Fitting a nanobody to a Streptomyces STAS domain

This site on a STAS domain-containing protein from Streptomyces sets acidic loops beside helices rich in leucine. A binder has to cover greasy side chains while leaving the nearby carboxylates with water or polar partners. All structures and changes in binding here are predicted, and none is measured.

Target sequence: MGTRIALSPGGRAATLTVDSDIDDRARPGIESAAARLPFTVRYLTLDLARVDFVDSSLLHVLRTVDLSVSGRGGLLRVRGLRPQPSRLLTLAADLWPEARWQAYAATAGSN

Starting nanobody: DVQLVESGGGLVQPGGSLRLSCAASESIESILLMAWYRQGPGEQRELVAVITSNSKTHYADSVKGRFTISRDNAKNMVYLLMSNLRPEDTAVYYCNRLNSRPWGQGTQVTVSS

Predicted starting complex, target first:
Amino acid sequence: MGTRIALSPGGRAATLTVDSDIDDRARPGIESAAARLPFTVRYLTLDLARVDFVDSSLLHVLRTVDLSVSGRGGLLRVRGLRPQPSRLLTLAADLWPEARWQAYAATAGSN
Amino acid sequence: DVQLVESGGGLVQPGGSLRLSCAASESIESILLMAWYRQGPGEQRELVAVITSNSKTHYADSVKGRFTISRDNAKNMVYLLMSNLRPEDTAVYYCNRLNSRPWGQGTQVTVSS
Repeated sequence: MGTRIALSPGGRAATLTVDSDIDDRARPGIESAAARLPFTVRYLTLDLARVDFVDSSLLHVLRTVDLSVSGRGGLLRVRGLRPQPSRLLTLAADLWPEARWQAYAATAGSN
Repeated sequence: DVQLVESGGGLVQPGGSLRLSCAASESIESILLMAWYRQGPGEQRELVAVITSNSKTHYADSVKGRFTISRDNAKNMVYLLMSNLRPEDTAVYYCNRLNSRPWGQGTQVTVSS
């Protein structure tokens, strides 16, 4: 149940909505949904507004999905970080300041 | 799944020190993050310290300067050296791969007041 895709009318943007915890069980479904996106998708939003709990699987998911989208010249952004997922990304940004963790946390609009 | 077993807790006076140990059932060399958490009576579990596979660290503000996390890949061990202990450090301490379920049994630290 936990992952849905919505495409824009022109097929250039997509929103991938996660409606479950992000852990090892959820990870394959999220990555598979991103891999099935039409190659025309250039702007992907990962919507986490309904996600209360994440473990380190969130970091793996973001890396895999970002690589897929950026490999086609596209952009990934994150929307709707709840407090616990936001704290995990802030921790990741502190540990790996050269990676994109800070960018995801900043663009998600935290509120 | 990698099983993690916490040990080294006990009763200690304020200002004392303890070293907690986390024994892993498999190699920890490639595990991205290892962490210590704690849960005091009636409280939510909170992150205490994190160490990465290349030994970068992060500490909660409440323990910074007093606690040191370290790892020994050859022994498959992660440690938490706790110094200058305070009564508010009393908690069950857990070793984990960052919010990974299920949680271990933990090890009790009690700082007498």

Numbering runs sequentially along each chain, without an antibody scheme. Mutations are always in the binder. Each mutant is built from and compared with the reference, the best design so far.

1. What happens to predicted binding with L32I and N99D? In CDR1, L32 rests on target W96, and in CDR3, N99 lies against target F53 and D55. Binding gets weaker. The mutant has no reliable placement, so its contacts are unknown. Repulsion between the new aspartate and target D55 is plausible, but neither mutation is tested alone here.

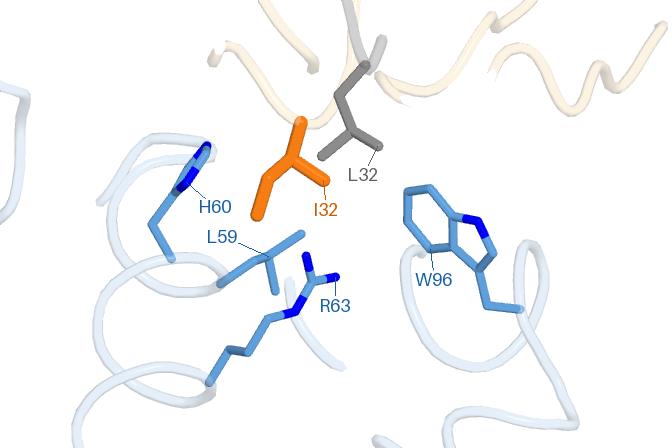
L32I near target L59, H60, R63 and W96, with the old side chain gray, the new one orange and target residues blue. Only one of the repeated predictions is pictured each time, with dashes for its possible hydrogen bonds; some don't hold up in repeat predictions, and the text doesn't count them.

2. L33Q, at a CDR1 leucine touching target W96: keep or toss? Toss; predicted binding worsens greatly. No trustworthy complex emerges. Glutamine probably suits this spot poorly because it puts a polar amide where leucine offers hydrocarbon to the tryptophan ring.

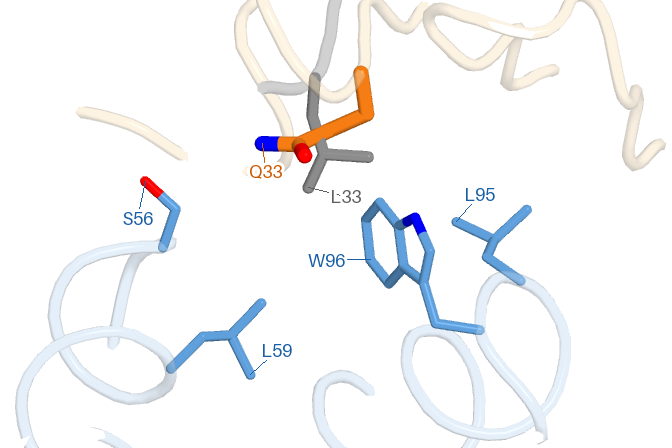
L33Q with target S56, L59, L95 and W96.

3. Do L32F and L33S, replacing both CDR1 leucines on target W96, damage modelled binding? They do; it suffers. The binder's position becomes uncertain. Serine may leave a gap at 33, though the bulkier ring at 32 could also be responsible.

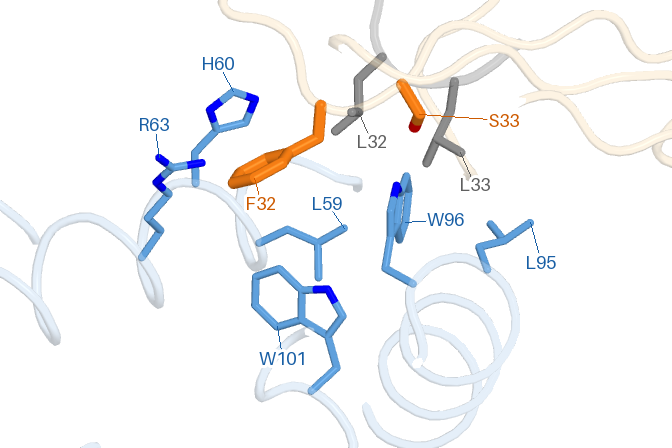
L32F and L33S near target L59, H60, L95 and W96.

4. Would T52R with L98Y loosen the predicted grip? In CDR2, T52 touches target L95 and W96, while CDR3's L98 meets target S56, L88 and L91. No, the grip would tighten, and this becomes the reference. R52 keeps the threonine's contacts, hydrogen-bonds to the target's L95 backbone and forms a salt bridge with its E98. Y98 covers target D55, L88 and L91 and bonds backbone to backbone with S56. Binder L33 reaches target L59 and binder R97 bonds to the S56 backbone, while binder K56 loses its bond to L95. CDR3 may be better seated, but the credit belongs to the pair.

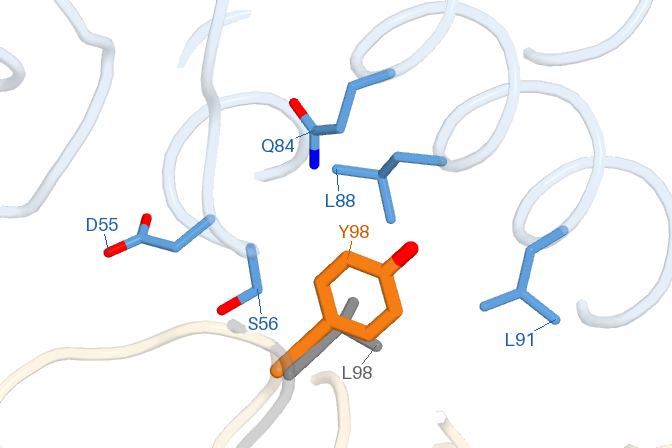
L98Y among target D55, S56, Q84, L88 and L91.

5. Are L32T and S53N deleterious to computed binding? L32 now spans target L59, H60 and W96, which CDR2's S53 only grazes. No, they are neutral, and the reference stands. T32 retains just W96, and N53 remains peripheral. Binder L33 leaves target L59, and binder R97 and Y98 lose their bonds to target S56. The contacts do not explain why these losses cost so little.

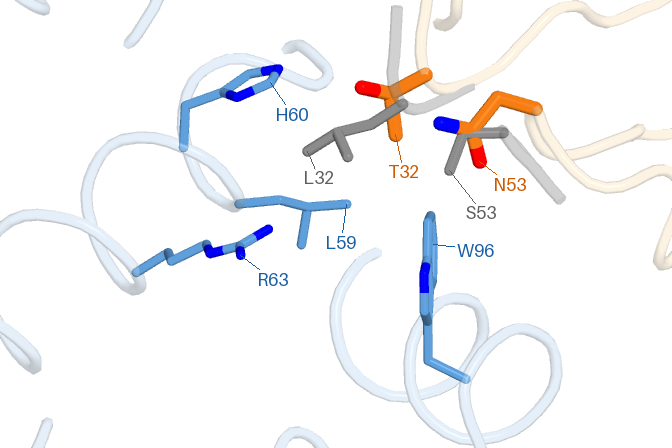
L32T and S53N near target L59, H60, R63 and W96.

6. Should K56R, at a CDR2 lysine lying on target L95, bind worse than the reference? No, the prediction is about the same, so lysine stays. Arginine keeps L95, reaches target P97 and hydrogen-bonds to the backbone of target D94. A bond at this edge may do little more than replace one to water.

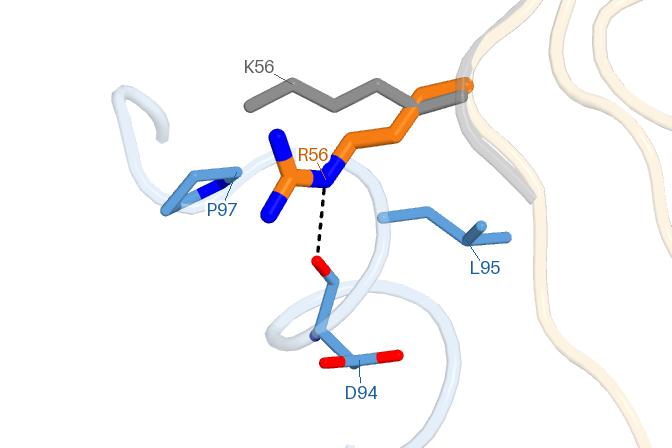
K56R beside target D94, L95 and P97.

7. What does Y98W do to predicted binding? The tyrosine contacts target D55, L88 and L91 and shares a backbone hydrogen bond with S56. Binding gets much weaker. Tryptophan touches the same residues but loses that bond, and binder N99 comes away from target D55. The larger ring probably pushes CDR3 out of position.

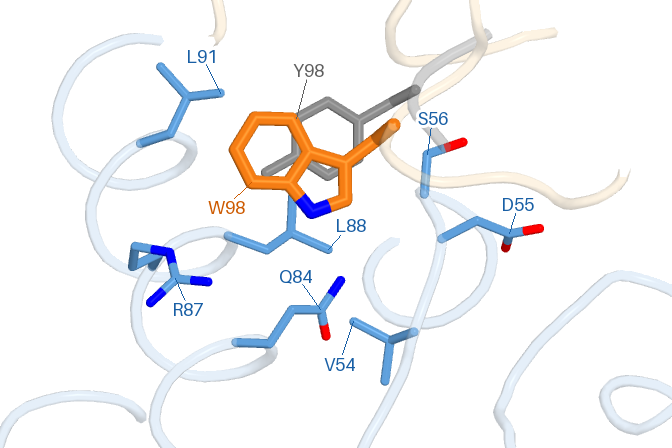
Y98W among target D55, S56, L88 and L91.

8. Keep or toss R97Y, given that this CDR3 arginine pairs with target D24 and bonds to the S56 backbone? Toss; modelled binding worsens. Tyrosine makes neither interaction and merely brushes S56. The acidic loop seems to favor a long, positive side chain here.

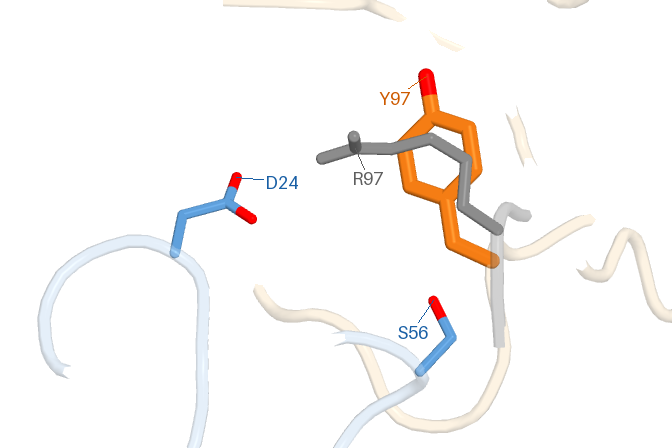
R97Y near target D24 and S56.

9. Do R52Y and R101M damage predicted binding? R52 engages target L95, W96 and E98, while CDR3's R101 lies on target F53 and pairs with D21, close to the like charge of R25. They do, severely. The mutant cannot be placed with confidence. Losing positive charge against an acidic surface may matter, as may a rigid ring at 52.

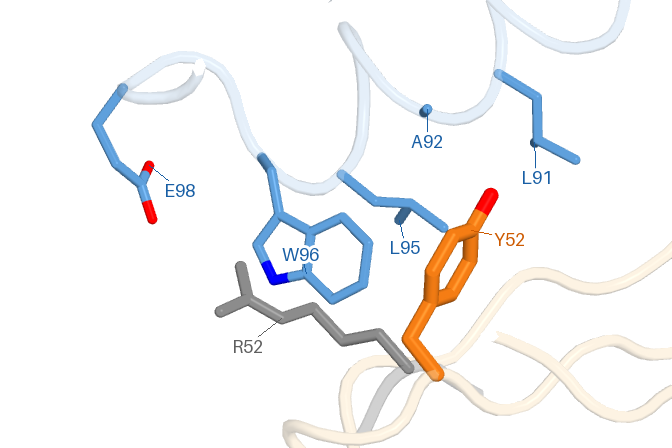
R52Y near target L91, L95, W96 and E98.

10. Would L33V with S100E loosen the modelled grip? L33 touches target L59 and W96, and CDR3's S100 skims target D55. Yes, it would loosen greatly. No dependable binding arrangement is found. Valine may be too short to replace leucine, and glutamate could repel D55; either might suffice.

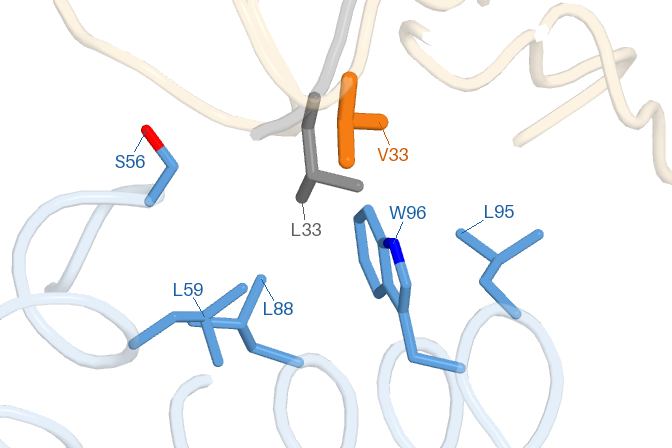
L33V with target S56, L59, L88 and W96.

11. Is R52S deleterious to predicted binding? The arginine rests on target L95 and W96, bonds to the L95 backbone and forms a salt bridge with E98. No, it is advantageous, and serine enters the reference. S52 still touches L95 and W96 but gives up both polar links. Those links may not repay the cost of immobilizing and partly dehydrating an arginine. This also suggests that L98Y supplied the gain in mutant 4.

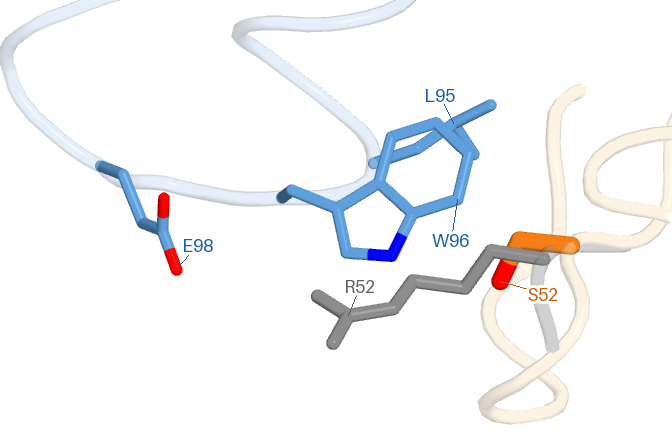
R52S beside target L95, W96 and E98.

12. Should S52F with R101N bind worse than the reference? S52 touches target L95 and W96, and R101 lies on target F53. Yes, the prediction is worse. F52 adds target L59 and A92, while N101 finds no lasting partner. Binder L32, N54 and H58 gain contacts, but binder L33, Y98 and N99 lose target W96, L91 and D55, respectively. The ring may displace its neighbors, although the missing arginine is also a candidate.

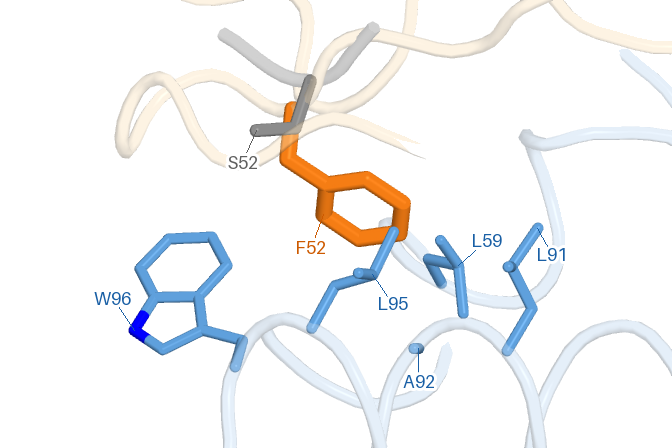
S52F among target L59, A92, L95 and W96.

13. What happens to computed binding with N54D and S100H? CDR2's N54 hardly reaches target L95 and W96, and S100 only skims target D55. It improves greatly, making this the reference. D54 rests against W96 and hydrogen-bonds to it, probably through the indole NH. H100 lies on D55 and hydrogen-bonds to target D55 and S56. Binder R101 gains a salt bridge with target D23, while binder S52 leaves L95. Both marginal positions now have polar partners, a likely source of the gain, though their shares are unknown.

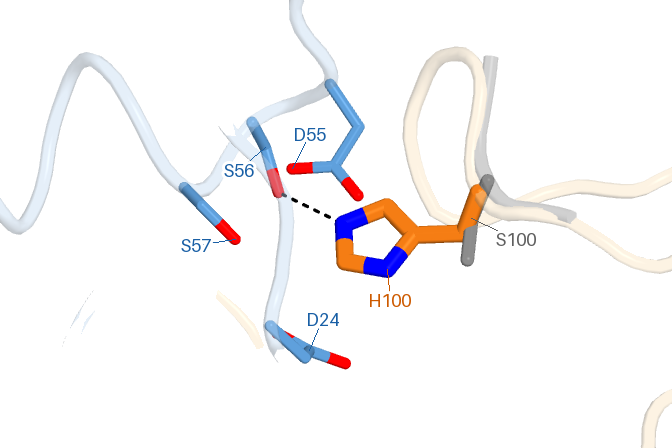
S100H near target D24, D55, S56 and S57.

14. L33Y with R101Y: keep or toss? L33 sits against target L59 and W96, and R101 contacts target F53 and pairs with D21 and D23. Toss; predicted binding is much worse. The model settles on no convincing complex. Tyrosine could crowd position 33, and at 101 it has no positive charge for the aspartates.

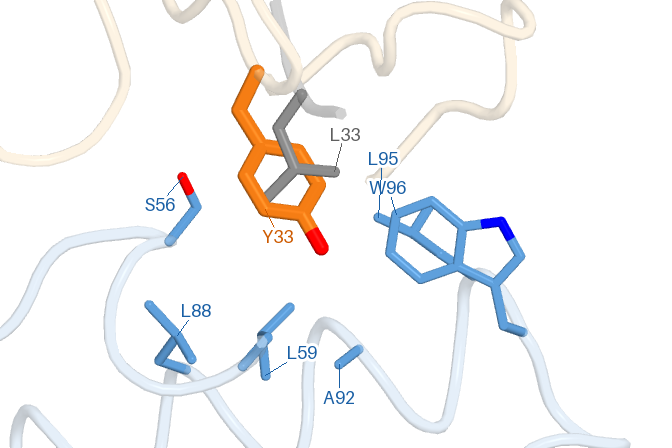
L33Y with target L59, L88, A92 and W96.

15. Does Y98S damage modelled binding? Y98 covers target L88 and L91 and bonds to the S56 backbone. It does; binding suffers badly. Serine makes only glancing contact with target D55, S56 and L88. Binder R97 loses its bond to S56, and binder R101 its bridge to target D23. With tryptophan also faring poorly, the position seems to need enough bulk to seat CDR3 without crowding it.

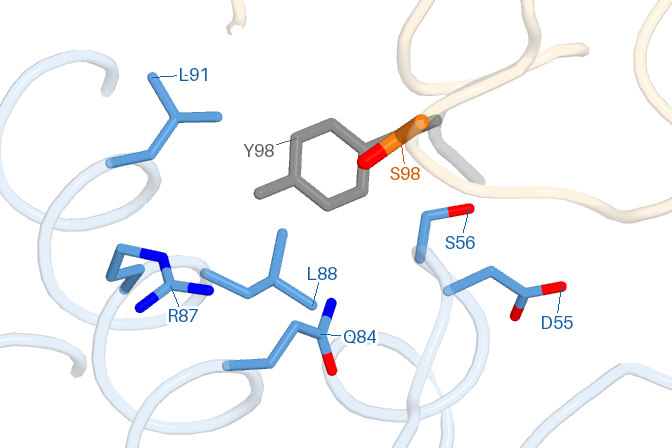
Y98S among target D55, S56, L88 and L91.

16. Would S52R with R101Y loosen the predicted grip? S52 touches target W96, and R101 engages target D21, D23 and F53. Yes, considerably. R52 contacts W96 and regains target L95, including the backbone bond, but binder D54 loses its bond to W96. Y101 keeps F53 without the salt bridges, and binder Y98 picks up target D55. Both mutations may hurt, since serine already outperforms arginine at 52 in mutant 11.

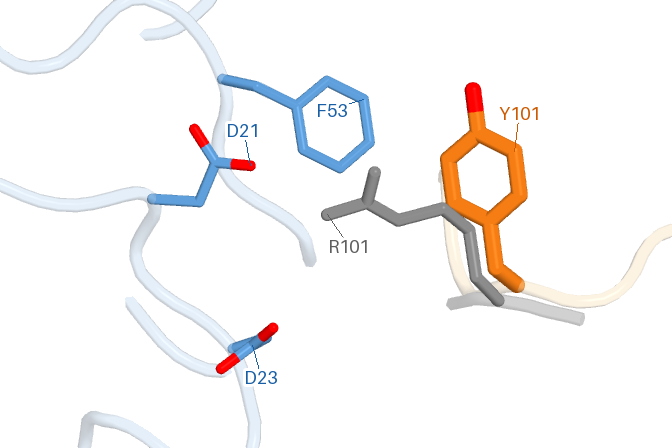
R101Y beside target D21, D23 and F53.

17. Are L32S and K56L deleterious to computed binding? L32 spans target L59, H60 and W96, and K56 rests on target L95. Yes, they are. S32 trades its packing for a hydrogen bond to H60, L56 keeps L95, and binder R101 loses target D23. Reduced nonpolar contact might contribute, but threonine is tolerated at 32 in mutant 5, so the lost lysine may matter too.

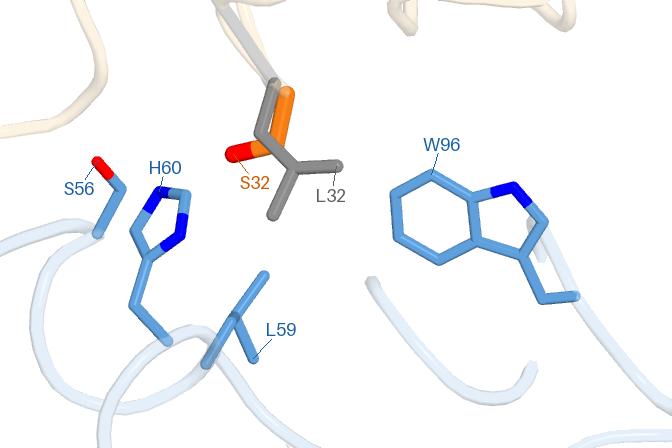
L32S with target S56, L59, H60 and W96.

18. Should L32F with N99I bind worse than the reference? L32 meets target L59, H60 and W96, and N99 meets target F53 and D55. Yes, the prediction is far worse. F32 exchanges W96 for target R63 and W101, and I99 moves to target Q84. Binder L33 gains target S56 and binder Y98 gains D55, but Y98 and H100 lose their bonds to S56, and R101 its bridge to target D23. Either mutation could be disturbing the polar network around CDR3.

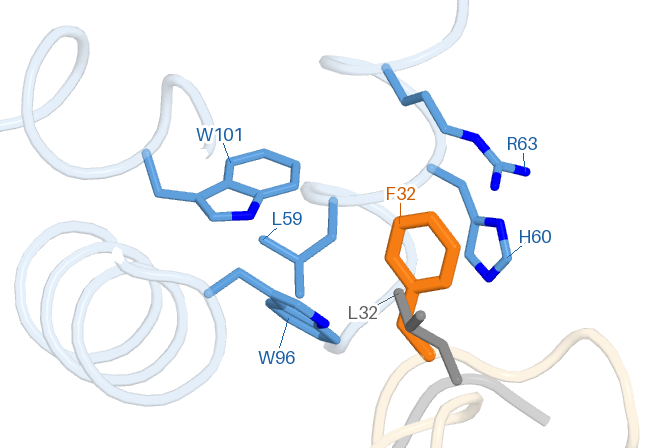
L32F near target L59, H60, R63 and W101.

19. What happens to predicted binding with L32I alone, where leucine touches target L59, H60 and W96? Nothing really; it is roughly unchanged, and leucine stays. Isoleucine, similar in size and greasiness, keeps the same partners. This points toward N99D as the trouble in mutant 1, although the reference differs there.

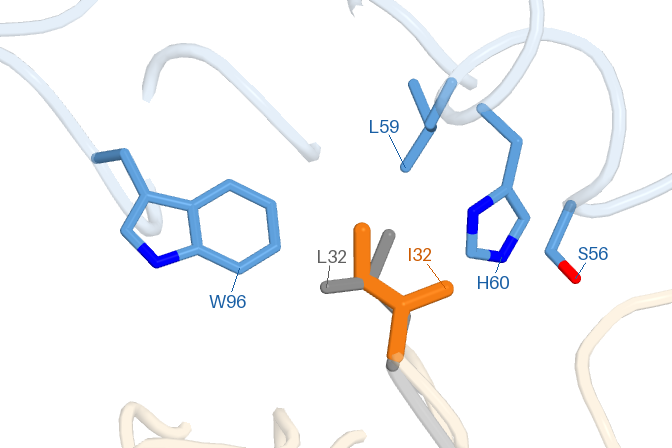
L32I with target S56, L59, H60 and W96.

The best design is mutant 13, which carries T52S, N54D, L98Y and S100H and is predicted to bind far better than the start, with a confidently modelled interface.

Final nanobody: DVQLVESGGGLVQPGGSLRLSCAASESIESILLMAWYRQGPGEQRELVAVISSDSKTHYADSVKGRFTISRDNAKNMVYLLMSNLRPEDTAVYYCNRYNHRPWGQGTQVTVSS

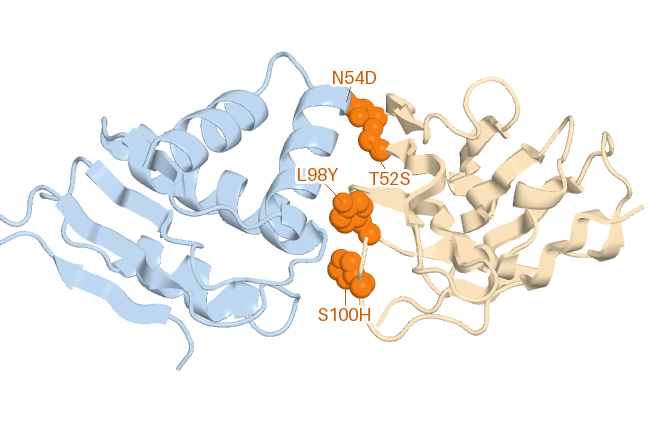
The whole final complex, with the target pale blue, the binder pale orange and side chains that differ from the start as orange spheres.

On the target's hydrophobic side, the predictions favor carefully sized side chains: leucine at binder 33 against L59 and W96, leucine or isoleucine at 32, and tyrosine at 98 over L88 and L91. CDR2 does well with a small serine at 52, aspartate at 54 bonding to target W96, and lysine or arginine at 56. Binder V50 and H58 also cover target L91, but are never varied.

On the acidic side, they favor arginine at binder 97 for target D24 and at 101 for D21 and D23, with asparagine at 99 and histidine at 100 around D55 and S56. Support for 54, 99, 100 and 101 comes only from paired mutations.

The predictions argue against glutamine at 33, tryptophan or serine at 98, and removing the CDR3 arginines. More tentatively, they discourage other replacements at 33, aromatic rings at 32 or 52, and acidic side chains facing target D55.